The target was a glutaredoxin domain-containing protein from Chloroflexota.

Target sequence: MPLTLVMINRTSGCPQSTLARRILDDLGVDYVEQHYDVDPAVRERLLRWTGFLSIPTLYVADGDPAQPISPPEPITPGTSPRGIDRGSMLTEPSTDQLLAWLRKHGLTRASEWVLG

Starting minibinder sequence: SSLLEELVEAVEGGRSDDAERLAVELMLEEFGDPDFAREFVEFVRYLMKHMPDKTRPEKIRRMEAFLEELREEREQ

Folding the sequences together gives this model.
């Protein structure tokens, strides 16, 4: 079953989301965008997972784009998820954090998507 | 020469610290907003660190495209 990379962002401008999109496009990584400012279910999940409305939030799914392949690893209550590798999920990453996370999930090699 | 021209020269020369400084200066001149400066600097670092085999025109084109997209977002 092919993996799906999901990015939660918003429809209005967000420099952090623009950076993530540029990197994904440059690497040829396919992804599905979900917008918390349009879809209340996305907003509810984002708030539940991050404790805020933190974007971009990326996660890996394998059938249902509403479900990460594993529950995101817990973080200390009241702290920001920013830049923390939560296994299936990563929020507001730096460039280095994003690339390491994509590599960990085998997403930085476009040929893997074609073969799967 | 302009800050963009100096940034291009730093990238071509592999001068990562200079490129980061010049990217900050350019973003502060263009936008004055630290959030925009941060993301452009991160992209310059990406190009320098993770795309060493890209040609100079390709790196410059990507930098300029990202800068234009940030300009468009500012106008929203």
């Amino acid at each position: 079953m092919p993996l799906t990379l999901v990015m939660i962002n918003r429809t209005s401008g967000c420099p952090q989301s623009t950076l993530a999109r540029r990197i994904l496009d440059d690497l040829g990584v396919d992804y599905v965008e979900q917008h918390y400012d349009v879809d209340p279910a996305v907003r509810e999940r984002l708030l539940r997972w991050t404790g805020f409305l933190s974007i971009p939030t990326l996660y890996v799914a394998d059938g249902d784009p509403a479900q990460p392949i594993s529950p995101p690893e817990p973080i200390t209550p009241g702290t920001s998820p920013r830049g923390i590798d939560r296994g299936s999920m990563l929020t507001e990453p730096s460039t280095d954090q994003l690339l390491a996370w994509l590599r960990k999930h085998g997403l930085t090699r476009a040929s893997e998507w074609v073969l799967g | 020469s302009s800050l963009l021209e100096e940034l291009v020269e730093a990238v071509e020369g592999g001068r990562s610290d200079d490129a980061e400084r010049l990217a900050v200066e350019l973003m502060l001149e263009e936008f004055g907003d630290p959030d925009f400066a941060r993301e452009f600097v991160e992209f310059v670092r990406y190009l320098m660190k993770h795309m060493p085999d890209k040609t100079r025109p390709e790196k410059i084109r990507r930098m300029e495209a990202f800068l234009e997209e940030l300009r468009e977002e500012r106008e929203q």

Every structure here was modeled, and every effect on binding was a prediction rather than a measurement.

## Mutant 1: p.Arg62Met

Arg62, on binder helix 4, formed a salt bridge with target Asp26. Replacing it with methionine was predicted to improve binding greatly over the starting design, and this mutant became the current lead. Met62 rested against Asp26, while binder His50 gained hydrogen bonds to the backbone of target Val114 and contact with target Leu115. These additions at the target's C-terminal tail may have outweighed the lost charge pair.

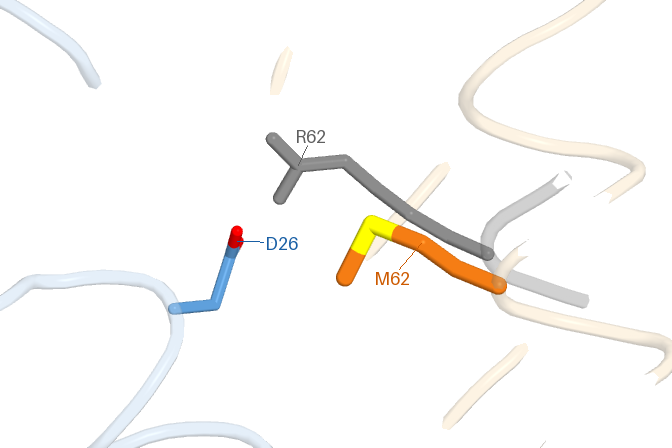
p.Arg62Met beside target Asp26, with the old side chain in gray, the new one in orange and the target in blue. Each close-up shows one of several predicted models, with close polar atoms joined by dashes; some don't hold up in repeat predictions, and the text doesn't count them.

## Mutant 2: p.Phe36Tyr

Phe36, on binder helix 3, lay against target Pro15. The tyrosine mutant underperformed the current lead in silico and was dropped. Its ring still met Pro15, but binder Glu42 and Tyr46 lost hydrogen bonds to target Thr95 and Asp26, respectively. The added hydroxyl may have shifted how the helix sat.

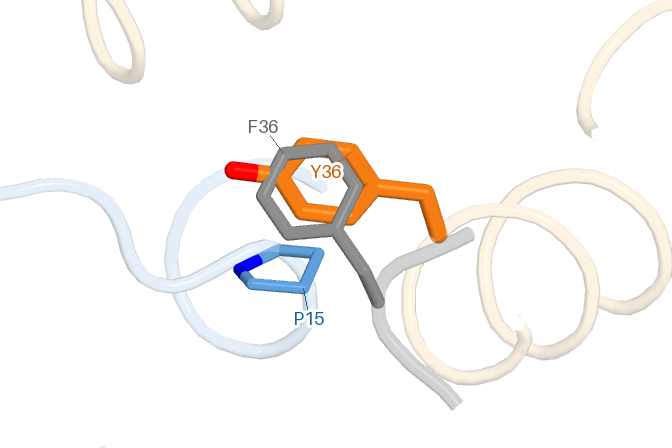
p.Phe36Tyr near target Pro15, with the old binder laid onto the new pose.

## Mutant 3: p.Arg38Gln + p.Met62Phe

Binder Arg38, on helix 3, sat near the like-charged target Arg82, and binder Met62 touched target Asp26. Together the mutations were predicted to destabilize the complex severely, and neither was kept. Gln38 had no lasting target contact, Phe62 still touched Asp26, and binder His50 lost its hydrogen bonds to target Val114. Losing them plausibly cost more than any relief of repulsion returned, though neither mutation could be blamed alone.

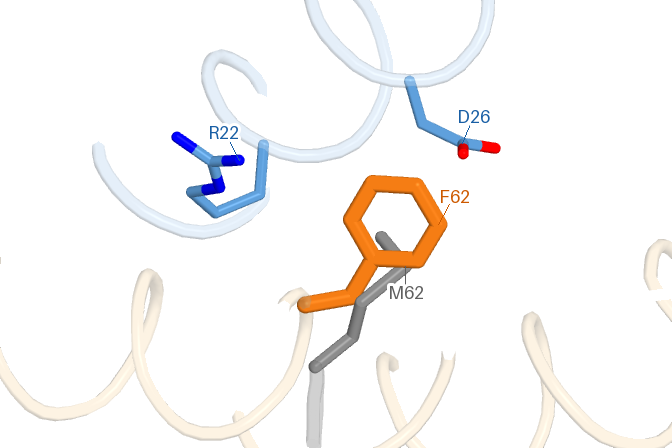
p.Met62Phe with target Arg22 and Asp26.

## Mutant 4: p.Phe43Tyr

Phe43, on binder helix 3, nestled against target Leu19, Arg22 and Ile23. Tyrosine was predicted to stabilize the complex and joined Met62 in the current lead. The ring stayed on Leu19 and Arg22, and the residue now hydrogen-bonded to target Asp26. Tyrosine probably suited this site because it could cover a nonpolar surface while offering a hydroxyl to the carboxylate at its edge.

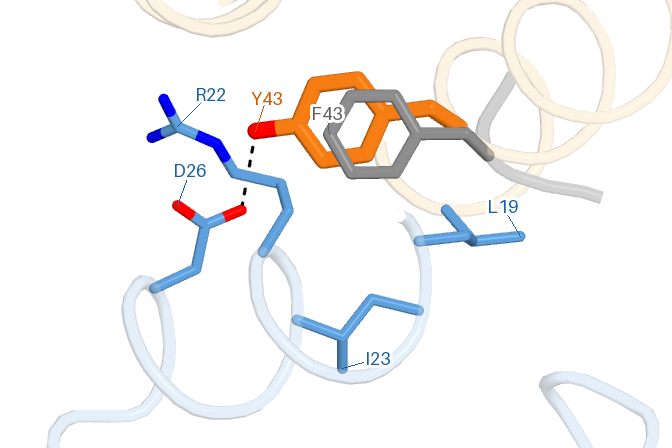
p.Phe43Tyr among target Leu19, Arg22, Ile23 and Asp26.

## Mutant 5: p.His50Ile

His50, on binder helix 3, touched target Leu99 and Leu115 and hydrogen-bonded to target Asp96 and the backbone of Val114 and Leu115. Isoleucine was expected to hurt badly and was rejected. Only the Leu99 contact survived. An aliphatic side chain cannot form hydrogen bonds, which likely explained the loss of the hold on the tail.

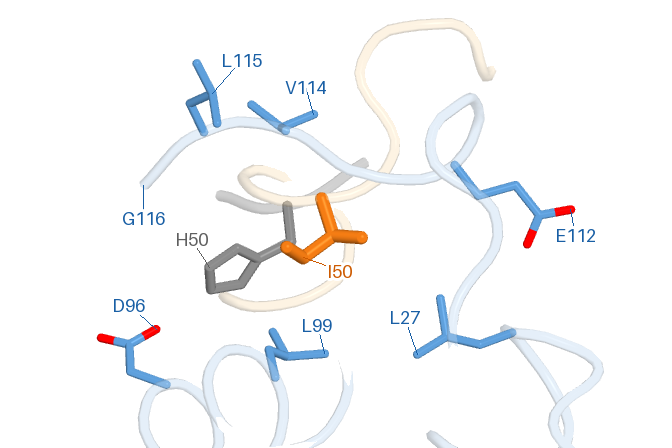
p.His50Ile with target Leu27, Asp96, Leu99, Glu112, Val114, Leu115 and Gly116.

## Mutant 6: p.Tyr46Asn

Tyr46, on binder helix 3, covered target Ile23 and Leu99. With asparagine there, the mutant underperformed by a wide margin in silico, leaving the current lead in place. Asn46 touched target Thr95 and Leu99 and hydrogen-bonded to target Asp96, but no longer reached Ile23. The new polar bond apparently could not replace a large ring on this hydrophobic patch.

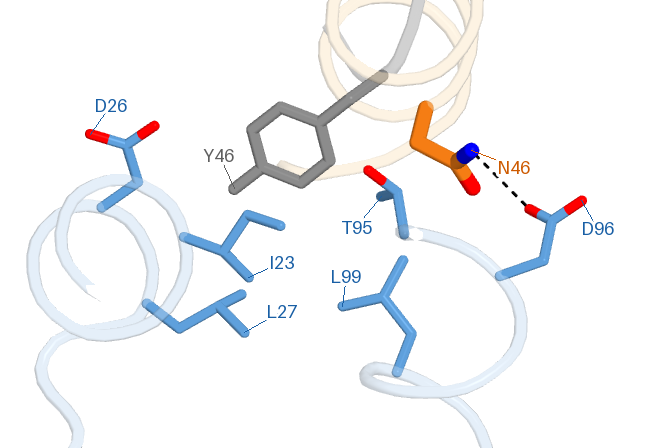
p.Tyr46Asn with target Ile23, Asp26, Leu27, Thr95, Asp96 and Leu99.

## Mutant 7: p.Glu73Asp

Glu73, on binder helix 4, made a hydrogen bond to target Thr18 and a salt bridge to target Arg21. Shortening it to aspartate was predicted to impair binding, so glutamate stayed. Asp73 preserved both interactions, and the small packing changes elsewhere offered no clear explanation.

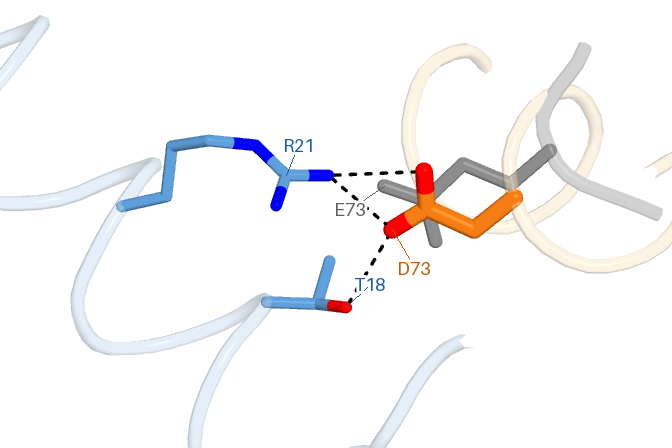
p.Glu73Asp beside target Thr18 and Arg21.

## Mutant 8: p.Tyr43Ile

Binder Tyr43 lay across target Leu19 and Arg22 and hydrogen-bonded to target Asp26. Isoleucine was predicted to destabilize the complex greatly and was discarded. The mutant could not be placed reliably on the target, so its contacts were unknown. Presumably the short, branched side chain supplied neither the reach of the ring nor its polar tip.

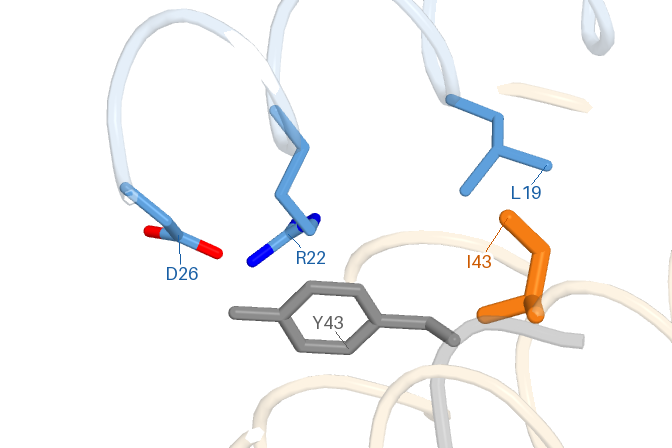
p.Tyr43Ile with target Leu19, Arg22 and Asp26.

## Mutant 9: p.Phe66Tyr

Phe66, on binder helix 4, leaned on target Thr18, Leu19 and Arg22. The tyrosine mutant roughly matched the current lead in silico and was not adopted. Tyr66 retained Leu19 and Arg22 but left Thr18. Unlike at position 43, the hydroxyl found no hydrogen-bond partner on the target, which may be why it brought no benefit.

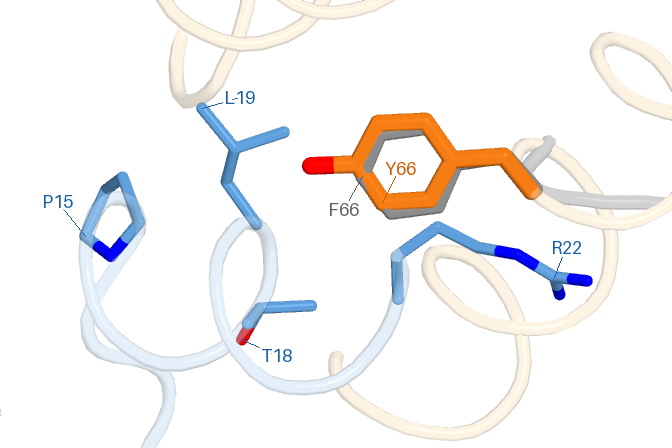
p.Phe66Tyr near target Pro15, Thr18, Leu19 and Arg22.

## Mutant 10: p.Leu47Met + p.Lys49Arg

On binder helix 3, Leu47 only grazed target Asp26, while Lys49 formed a salt bridge with target Asp96. The pair was expected to hurt substantially and was set aside. Met47 made no persistent target contact and Arg49 kept the bridge, but binder His50 lost hydrogen bonds to the backbone of target Val114 and Leu115. A disturbed tail contact was a likely cause, and either mutation could have contributed.

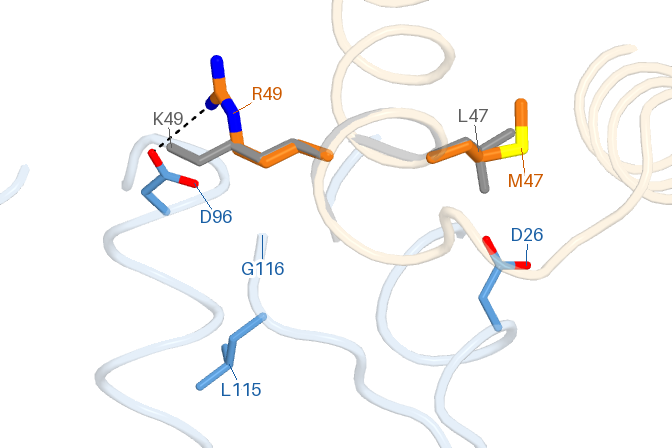
p.Leu47Met + p.Lys49Arg with target Asp26, Asp96, Leu115 and Gly116.

## Mutant 11: p.Ala65Leu

Ala65, on binder helix 4, had marginal contact with target Arg22. Leucine left predicted binding about the same, so alanine remained. Leu65 did settle against Arg22, but more nonpolar contact with an already well-engaged arginine seemed to be worth little.

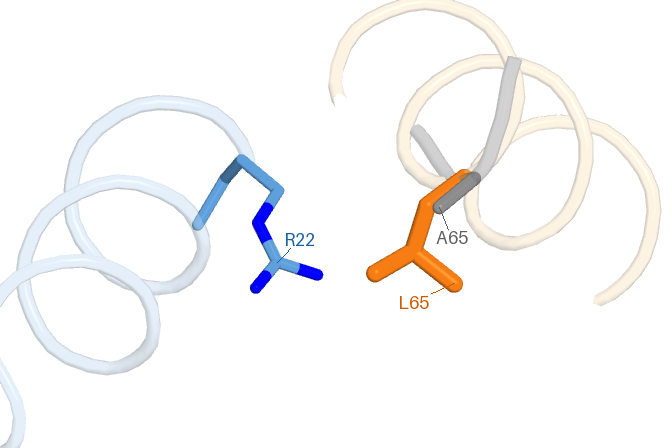
p.Ala65Leu beside target Arg22.

## Mutant 12: p.Glu39Leu

Glu39, on binder helix 3, lay against target Pro15 and Leu19. Leucine was predicted to impair binding sharply and was not retained. Leu39 touched only Pro15, and binder His50 lost hydrogen bonds to the target's tail. Although leucine is more hydrophobic, its branched shape may have fitted less well and altered the seating of the helix.

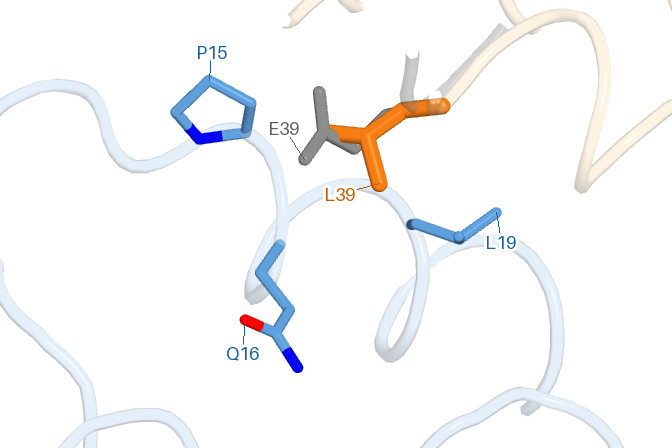
p.Glu39Leu with target Pro15, Gln16 and Leu19.

## Mutant 13: p.Tyr43Ala

This mutation removed the ring and hydroxyl through which binder Tyr43 engaged target Leu19, Arg22 and Asp26. In silico the mutant heavily underperformed the current lead, which stood. No dependable binding arrangement emerged. Together with the isoleucine result, this suggested that the aromatic ring anchored the interface.

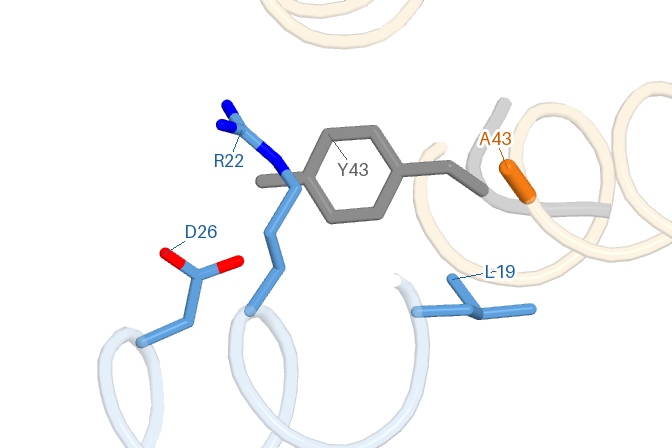
p.Tyr43Ala with target Leu19, Arg22 and Asp26.

## Mutant 14: p.Glu69Thr

Glu69, on binder helix 4, formed salt bridges with target Arg21 and Arg22 but also sat near the negatively charged target Asp25. Threonine was expected neither to help nor to hurt appreciably, and it was not carried forward. Thr69 merely brushed Arg22. Lost attraction and relieved repulsion may have roughly canceled.

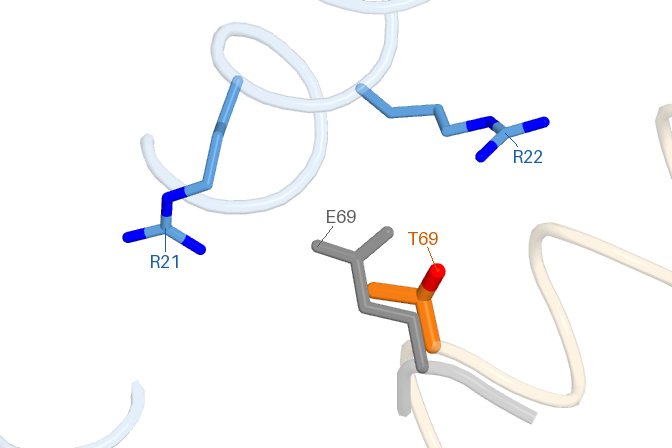
p.Glu69Thr near target Arg21 and Arg22.

## Mutant 15: p.Phe36Trp + p.His50Ile

Binder Phe36 touched target Pro15 and Thr18, while binder His50 hydrogen-bonded to target Asp96 and the tail. The combination was predicted to destabilize the complex strongly, and the current lead was unchanged. Trp36 touched Pro15, and Ile50 contacted target Leu99, Trp113 and Leu115 without hydrogen bonds. Because p.His50Ile had fared very poorly alone, it could have accounted for this result, leaving the effect of tryptophan unresolved.

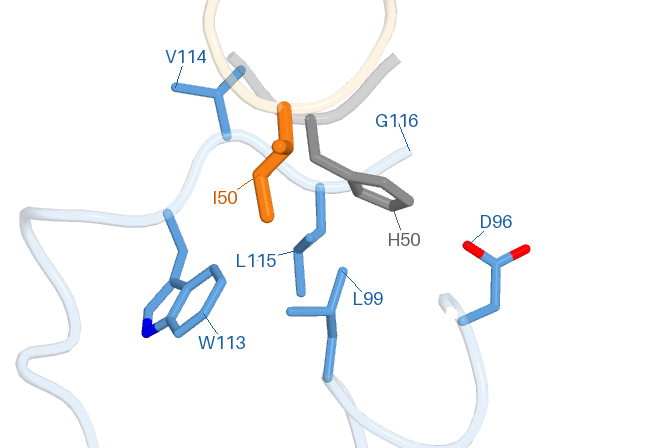
p.His50Ile with target Asp96, Leu99, Trp113, Val114, Leu115 and Gly116.

## Mutant 16: p.Met27Ile + p.Glu69Asp

Met27, on binder helix 2, had no stable target contact, whereas binder Glu69 paired with target Arg21 and Arg22 close to target Asp25. This mutant outperformed the current lead in silico and replaced it. Ile27 remained off the interface, and Asp69 kept only the Arg22 bridge, no longer approaching Asp25. Binder Lys49 and His50 gained contacts with target Gly116 and Trp113, respectively. Reduced repulsion or altered packing within the binder may have contributed, but neither mutation was tested alone.

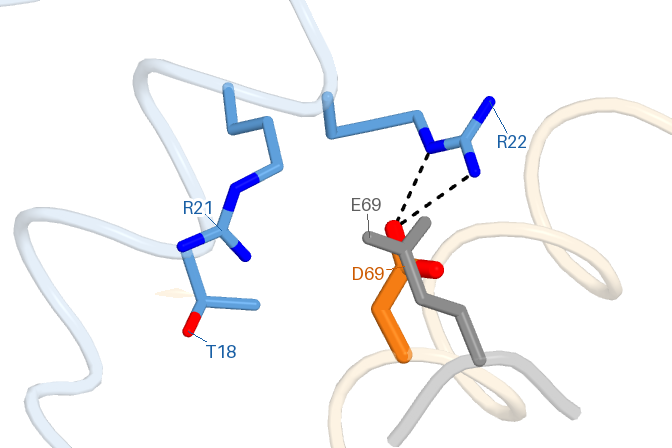
p.Glu69Asp with target Thr18, Arg21 and Arg22.

## What the predictions favored

The best design was mutant 16, which carried p.Met27Ile + p.Phe43Tyr + p.Arg62Met + p.Glu69Asp. It far outperformed the starting design in silico, and its interface was modeled with confidence.

Final sequence: SSLLEELVEAVEGGRSDDAERLAVELILEEFGDPDFAREFVEYVRYLMKHMPDKTRPEKIRMMEAFLEDLREEREQ

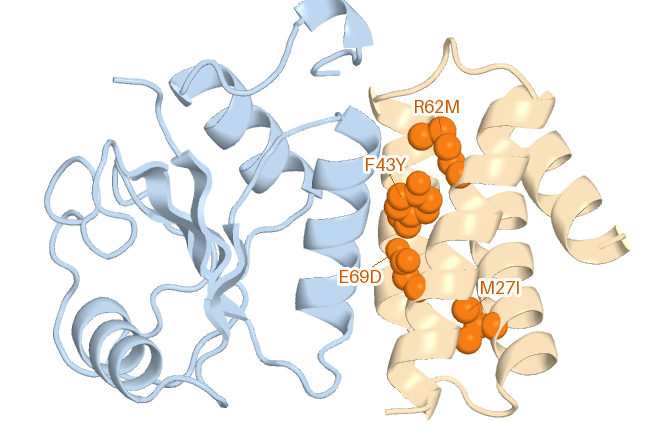
The whole final complex, with the target in pale blue, the binder in pale orange and side chains that differ from the start as orange spheres.

Binder helices 3 and 4 carried the modeled interface. On helix 3, the predictions favored an aromatic ring at position 43, preferably tyrosine, to cover target Leu19 and Arg22 and bond to target Asp26. They also favored a large ring at 46, over target Ile23 and Leu99, and histidine at 50, hydrogen-bonding to target Asp96 and the tail backbone. Near target Pro15, binder Phe36 and Glu39 were best left alone.

On helix 4, the predictions preferred methionine to arginine at 62, despite the neighboring target Asp26, and glutamate to aspartate at 73. Positions 65, 66 and 69 were more tolerant, with aspartate at 69 favored in the company of binder Ile27.

The changes to avoid were removing the rings at 43 or 46 and placing a nonpolar branched side chain at 39 or 50. Mutants that lost hydrogen bonds to the target's tail consistently had much poorer predicted binding, even when their mutations lay elsewhere.